# Side chains at a minibinder interface with phosphoheptose isomerase

The starting design is an 83-residue minibinder that lays its third strand alongside a strand of the target, phosphoheptose isomerase, and rests its second helix against a target helix. All structures and binding outcomes here come from computational prediction, not experiment.

Target sequence: MKIYVDIDNTICKTEGMDYSKSSPIFANIEKINKLYDSGNEIIYWTARGSITKIDHFELTEKQLKKWNCKYHKLSVGQKPYYDLLICDKTKRIEEI

Starting design: SNMRIEGIQQGKQVRITVEADKDEPLTPEVRREIERVIRGVLQAAMAEYSKDEIELFVEFEGEGNNEDINSYVFDVILRTINQ

Binder Ile54, Leu56 and Val58 form backbone hydrogen bonds with target Lys2 and Tyr4, while binder Leu42, Met46 and Ile81 gather around target Met1. On the second helix, Phe74, Asp75 and Leu78 face the target between Lys31 and Leu35.

Every replacement is in the binder. Each design is built from and compared with the reference, the best design so far.

## Design 1: arginine 4 to asparagine, isoleucine 81 to threonine

Arg4 grazes target Glu95, and Ile81 lies against target Met1. What do smaller, polar replacements do?

Result: Predicted affinity decreases sharply, and the complex cannot be modelled reliably. Threonine may offer Met1 too little hydrocarbon, though either replacement could be responsible.

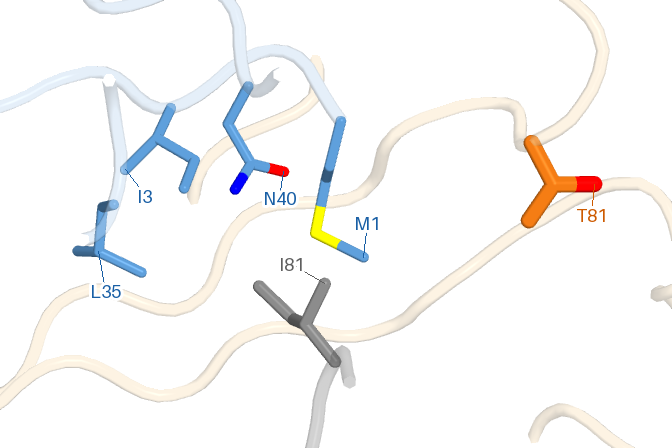
Isoleucine 81 to threonine, with the old side chain gray, the new one orange, and target Met1, Ile3 and Leu35 blue. Throughout, dashed lines are the polar contacts of just the one model drawn; the description keeps to bonds found in a majority of the models.

## Design 2: threonine 17 to phenylalanine, phenylalanine 74 to tyrosine

Thr17 has no lasting target contact, while Phe74 nestles among target Thr10, Lys31 and Ile32. How does this pair fare?

Result: This is a much poorer predicted binder, with no dependable placement. Tyrosine's hydroxyl may lack a partner in a largely nonpolar spot.

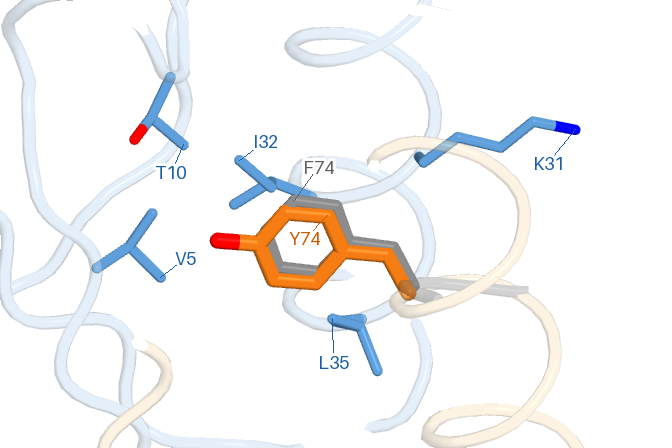
Phenylalanine 74 to tyrosine, with target Thr10, Lys31 and Ile32.

## Design 3: glutamine 10 to valine, glutamate 59 to leucine, asparagine 65 to tyrosine

Gln10 touches target Leu84, Glu59 meets target Trp45, and Asn65 hydrogen-bonds to the backbone of target Asn9. What does a more hydrophobic set do?

Result: Predicted binding is far weaker and the arrangement uncertain. Added hydrophobicity apparently does not offset the polar groups removed.

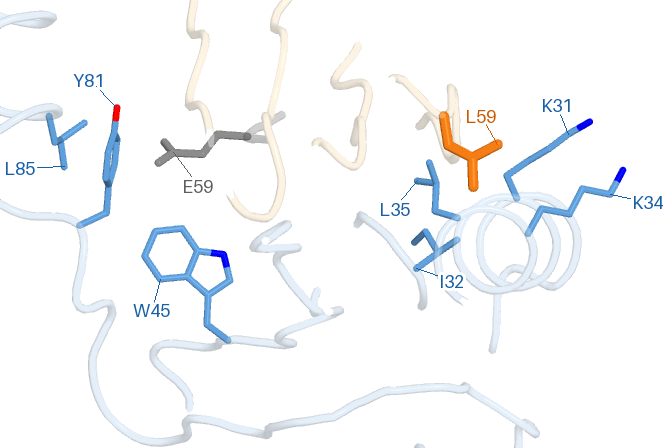
Glutamate 59 to leucine, with target Trp45, Tyr81 and Leu85.

## Design 4: isoleucine 8 to valine, lysine 51 to glutamate, aspartate 52 to valine

Ile8 brushes target Leu84 and Lys91, and Lys51 and Asp52 skim target Met1. How does binding respond?

Result: A large predicted loss follows, with no settled complex. Such faint contacts do not explain it.

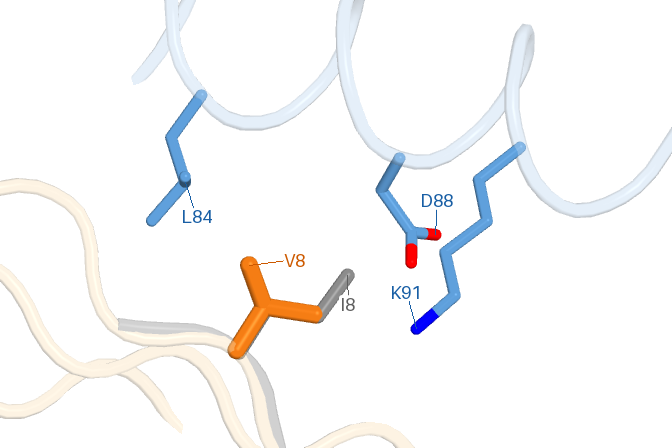
Isoleucine 8 to valine, with target Leu84, Asp88 and Lys91.

## Design 5: glutamine 10 to phenylalanine, leucine 56 to valine, asparagine 82 to arginine

Gln10 touches target Leu84, and Asn82 grazes target Ser38. Leu56, in the paired strand, presses against target Met1 and Ile3. What happens?

Result: Predicted affinity decreases greatly, leaving the binder's position unclear. Valine suits strands but may be too short to reach Met1 and Ile3.

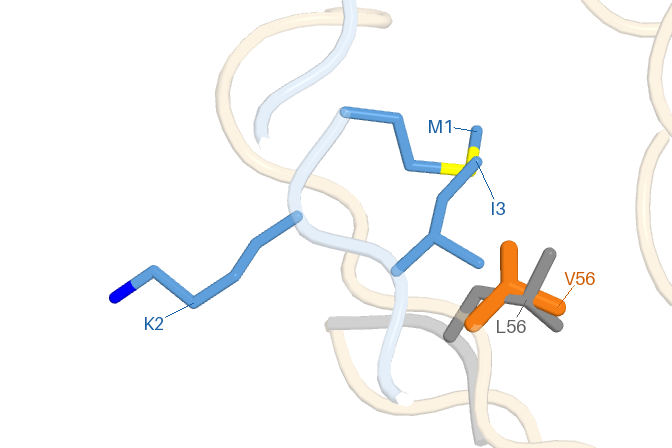
Leucine 56 to valine, with target Met1, Lys2 and Ile3.

## Design 6: arginine 4 to phenylalanine, glutamine 10 to methionine

On the first strand, Arg4 skims target Glu95 and Gln10 meets target Leu84. How do nonpolar replacements compare?

Result: The design is a far poorer predicted binder and cannot be placed reliably. These modest contacts offer no clear explanation.

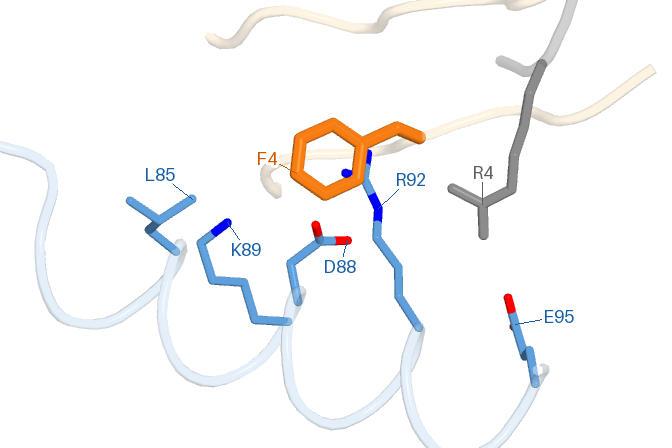
Arginine 4 to phenylalanine, with target Asp88, Arg92 and Glu95.

## Design 7: glutamate 59 to arginine, asparagine 65 to serine, aspartate 75 to tyrosine

Glu59 touches target Trp45, Asn65 bonds to the target's Asn9 backbone, and Asp75 forms a salt bridge with target Lys31. What is the effect?

Result: Predicted binding is much weaker, with no trustworthy structure. Losing the negative charge beside Lys31 is one plausible cause.

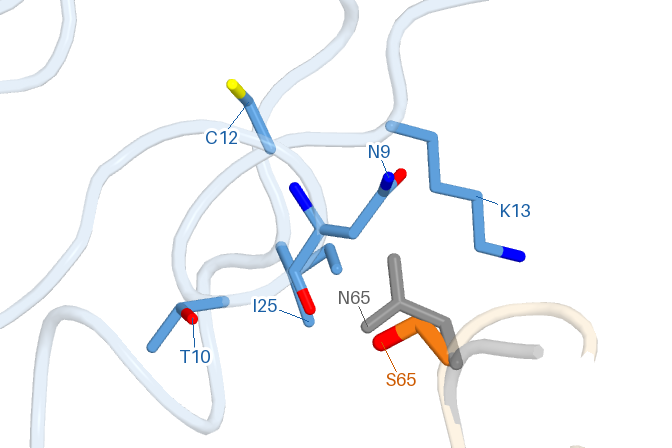
Asparagine 65 to serine, with target Asn9, Lys13 and Ile25.

## Design 8: arginine 4 to glutamine, phenylalanine 74 to isoleucine

Arg4 lightly contacts target Glu95, and the Phe74 ring sits against target Thr10, Lys31 and Ile32. Which way does binding move?

Result: The predicted loss is large and the fit unresolved. Isoleucine may fill the space less well than a flat ring, though every replacement of Arg4 has also accompanied a loss.

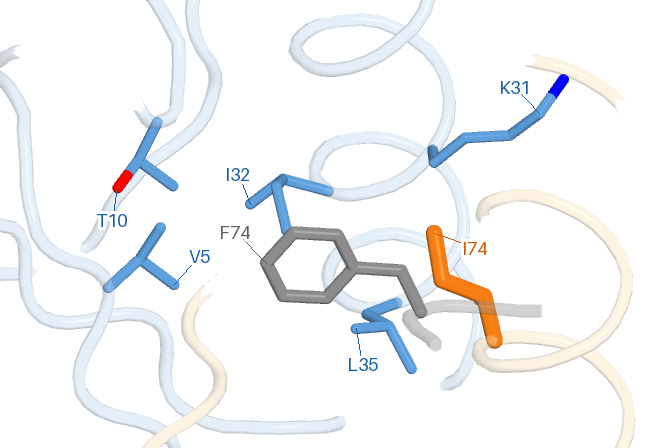
Phenylalanine 74 to isoleucine, with target Val5, Thr10 and Ile32.

## Design 9: asparagine 65 to proline, leucine 78 to asparagine

Asn65, in a loop, hydrogen-bonds to the target's Asn9 backbone, while Leu78 leans on target Lys34 and Leu35. What follows?

Result: Predicted affinity increases, and this design becomes the reference. Pro65 rests against target Asn9, Lys13 and Ile25, and Asn78 keeps contact with Leu35. Proline may stiffen the loop and supply a compact nonpolar surface, which serine and tyrosine would not, but neither replacement is tested alone.

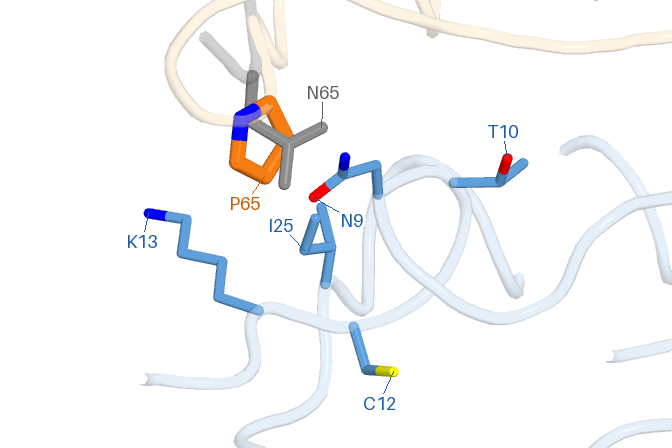
Asparagine 65 to proline, with target Asn9, Lys13 and Ile25.

## Design 10: lysine 51 to alanine, phenylalanine 60 to tryptophan, phenylalanine 74 to methionine

Lys51 brushes target Met1. Phe60 and Phe74 both meet target Thr10, and Phe74 also touches target Lys31 and Ile32. How does this set compare?

Result: Predicted binding is far weaker, and the model is unsure where the binder sits. Tryptophan may crowd Thr10, or flexible methionine may substitute poorly for a ring.

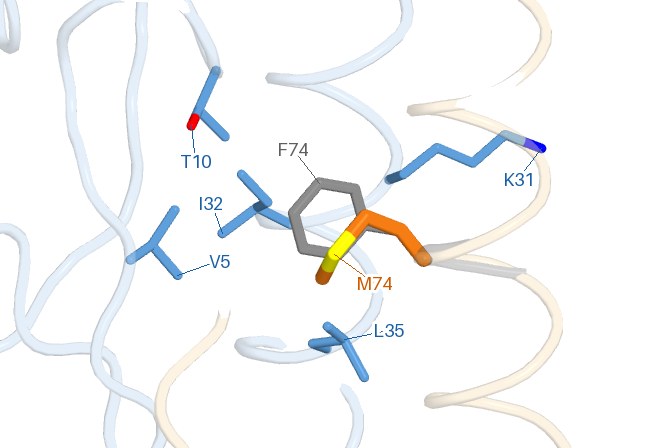
Phenylalanine 74 to methionine, with target Thr10, Lys31 and Ile32.

## Design 11: glutamine 10 to alanine, glutamate 59 to glutamine

Gln10 now grazes target Asp83, while Glu59 touches target Trp45 and forms a salt bridge with target Lys79. What changes?

Result: Predicted affinity is essentially unchanged, so the reference stays. Ala10 touches target Leu84, and Gln59 keeps Trp45 without the salt bridge. That bridge seems dispensable, unless the two effects cancel.

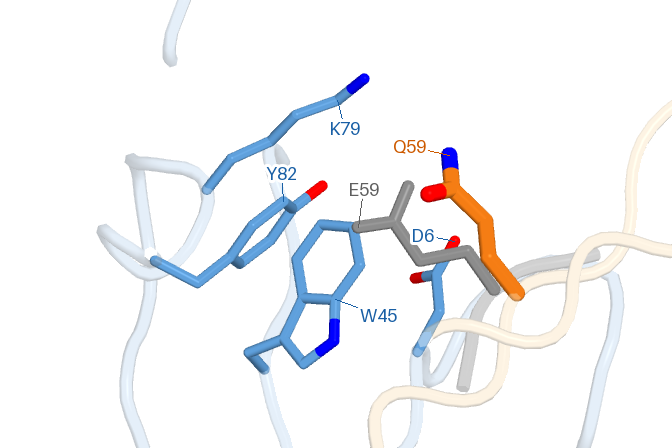
Glutamate 59 to glutamine, with target Trp45, Lys79 and Tyr82.

## Design 12: valine 14 to isoleucine, aspartate 52 to leucine, glutamate 55 to aspartate

Val14 has no persistent target contact, and Asp52 skims target Met1. Glu55 lies along target Lys2 and hydrogen-bonds to target Tyr4. What is the outcome?

Result: This is a much poorer predicted binder, of uncertain placement. Aspartate keeps the charge but may lack glutamate's reach and strand preference.

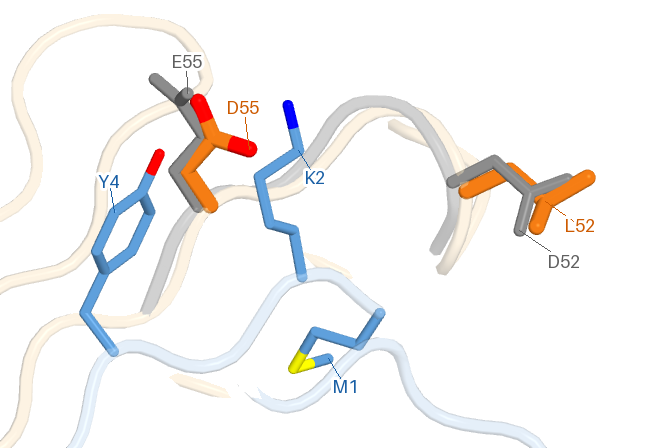
Glutamate 55 to aspartate and aspartate 52 to leucine, with target Met1, Lys2 and Tyr4.

## Design 13: glutamine 43 to arginine, aspartate 52 to serine, asparagine 70 to glutamate

Gln43 makes no regular target contact, Asp52 brushes target Met1, and Asn70 hydrogen-bonds to the target's Asn9 backbone. How does binding respond?

Result: A large predicted gain makes this the new reference. Glu70 hydrogen-bonds to target Asn28, while Arg43 and Ser52 make no lasting target contact. Binder Ser71 gains hydrogen bonds with target Lys31, and Phe57 takes over from Glu59 against target Trp45. The longer Glu70 may seat the second helix better, though all three replacements could contribute.

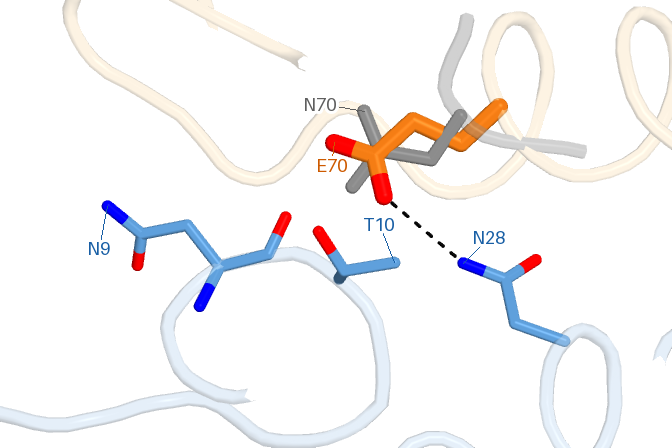
Asparagine 70 to glutamate, with target Asn9, Thr10 and Asn28.

## Design 14: serine 71 to phenylalanine, phenylalanine 74 to tyrosine

Ser71 hydrogen-bonds with target Asn28 and Lys31, and Phe74 touches both, plus target Thr10 and Ile32. What do larger side chains do here?

Result: Predicted affinity decreases steeply, with no credible complex. Phenylalanine removes serine's hydroxyl and may crowd the helices, while Tyr74 again accompanies a loss.

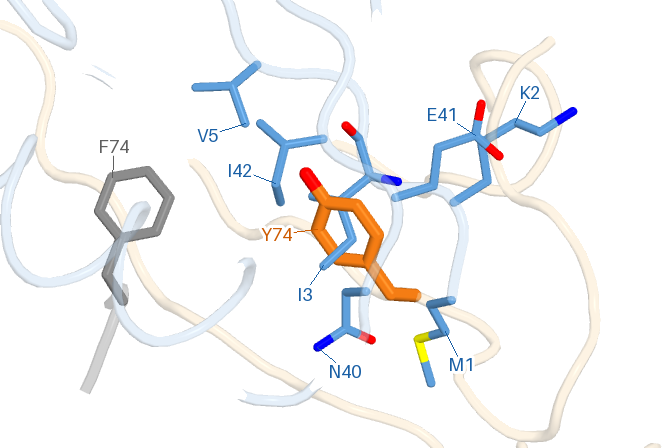
Phenylalanine 74 to tyrosine, with target Ile3, Val5 and Ile42.

## Design 15: threonine 17 to glutamate, isoleucine 54 to tyrosine, asparagine 82 to glutamate

Thr17 has no regular target partner. Ile54 contacts target Met1 and pairs with the target's Lys2 backbone, and Asn82 hydrogen-bonds to target Ser38. What happens?

Result: Predicted binding is much weaker and the geometry doubtful. Tyrosine may be too bulky beside Met1, disturbing the strand pairing.

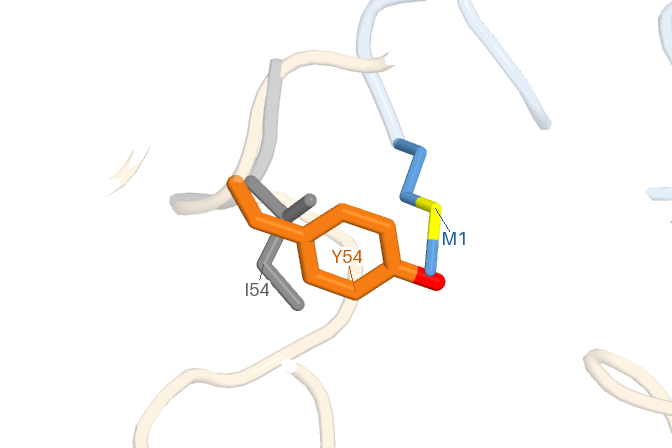
Isoleucine 54 to tyrosine, with target Met1.

## Design 16: methionine 46 to alanine, isoleucine 54 to tyrosine, glutamate 67 to isoleucine

Met46 and Ile54 flank target Met1, while Glu67 touches target Ile25 and forms a salt bridge with target Lys13. How does the design fare?

Result: It suffers a large predicted loss and finds no reliable position. The replacements probably reshape the Met1 cluster, and isoleucine cannot pair with Lys13's charge.

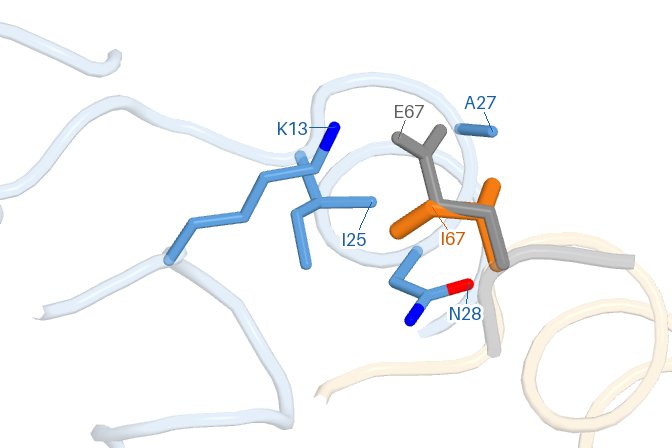
Glutamate 67 to isoleucine, with target Lys13, Ile25 and Asn28.

## Design 17: phenylalanine 57 to glutamate, phenylalanine 60 to leucine, asparagine 82 to glutamate

Phe57 lies against target Tyr4 and Trp45, Phe60 meets target Thr10, and Asn82 bonds to target Ser38. What is the effect?

Result: The design is a far poorer predicted binder, with an ill-defined complex. Glutamate probably matches the aromatic patch poorly, although Glu82 also appears in an earlier loss.

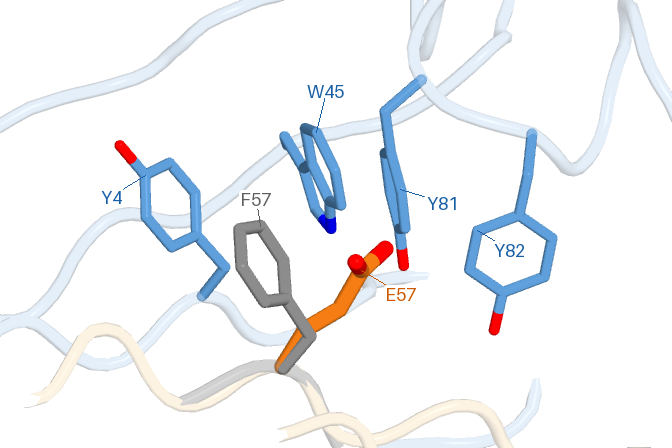
Phenylalanine 57 to glutamate, with target Tyr4, Trp45 and Tyr82.

## Design 18: glutamate 6 to lysine, glutamine 13 to threonine

Glu6 now only grazes target Arg92, and Gln13 has no lasting target contact. Which way does binding move?

Result: Predicted affinity decreases greatly, and the placement is unreliable. Lysine could repel Arg92, but so slight a contact hardly explains the drop.

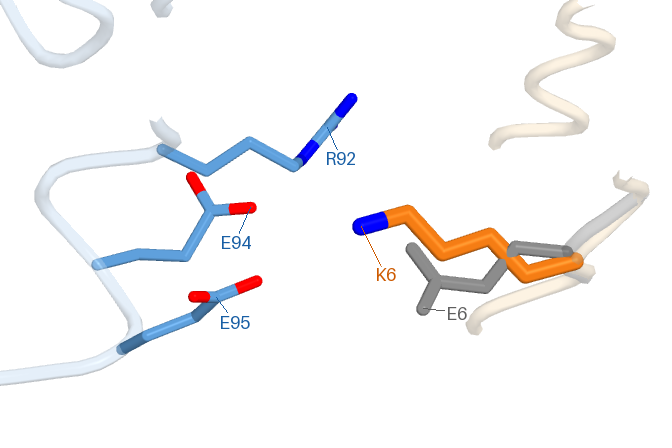
Glutamate 6 to lysine, with target Arg92, Glu94 and Glu95.

## What the target wants from a binder

Design 13 is the best overall, a far better predicted binder than the start, with a confidently modelled interface. It carries Arg43, Ser52, Pro65, Glu70 and Asn78.

Final design: SNMRIEGIQQGKQVRITVEADKDEPLTPEVRREIERVIRGVLRAAMAEYSKSEIELFVEFEGEGPNEDIESYVFDVINRTINQ

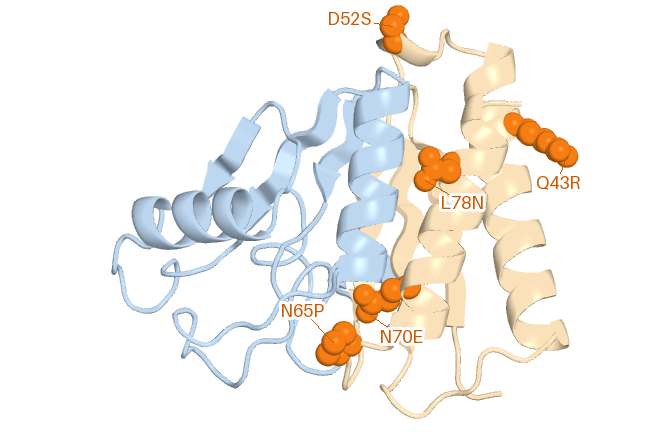
The final complex, with the target pale blue, the binder pale orange, and side chains that differ from the start as orange spheres.

Because replacements always come in groups, preferences at single positions are inferences. The predictions favor backbone pairing with target Lys2 and Tyr4, with nonpolar Leu42, Met46, Ile54, Leu56 and Ile81 around target Met1. They favor phenylalanine at binder positions 57, 60 and 74, facing the target's Tyr4–Trp45 patch and its surface around Thr10 and Ile32, and compact Pro65 against target Ile25.

Around these contacts, the predictions favor acidic Glu55, Glu67 and Asp75 opposite target Lys2, Lys13 and Lys31. Binder Glu70, Ser71, Asn78 and Asn82 add hydrogen bonds along the target helix from Asn28 to Ser38.

The predictions argue against replacing those phenylalanines, resizing the side chains around target Met1, adding bulk at binder position 71, or removing the acids facing target Lys13 and Lys31. Even lightly contacting positions deserve caution, since replacements there also accompany large predicted losses.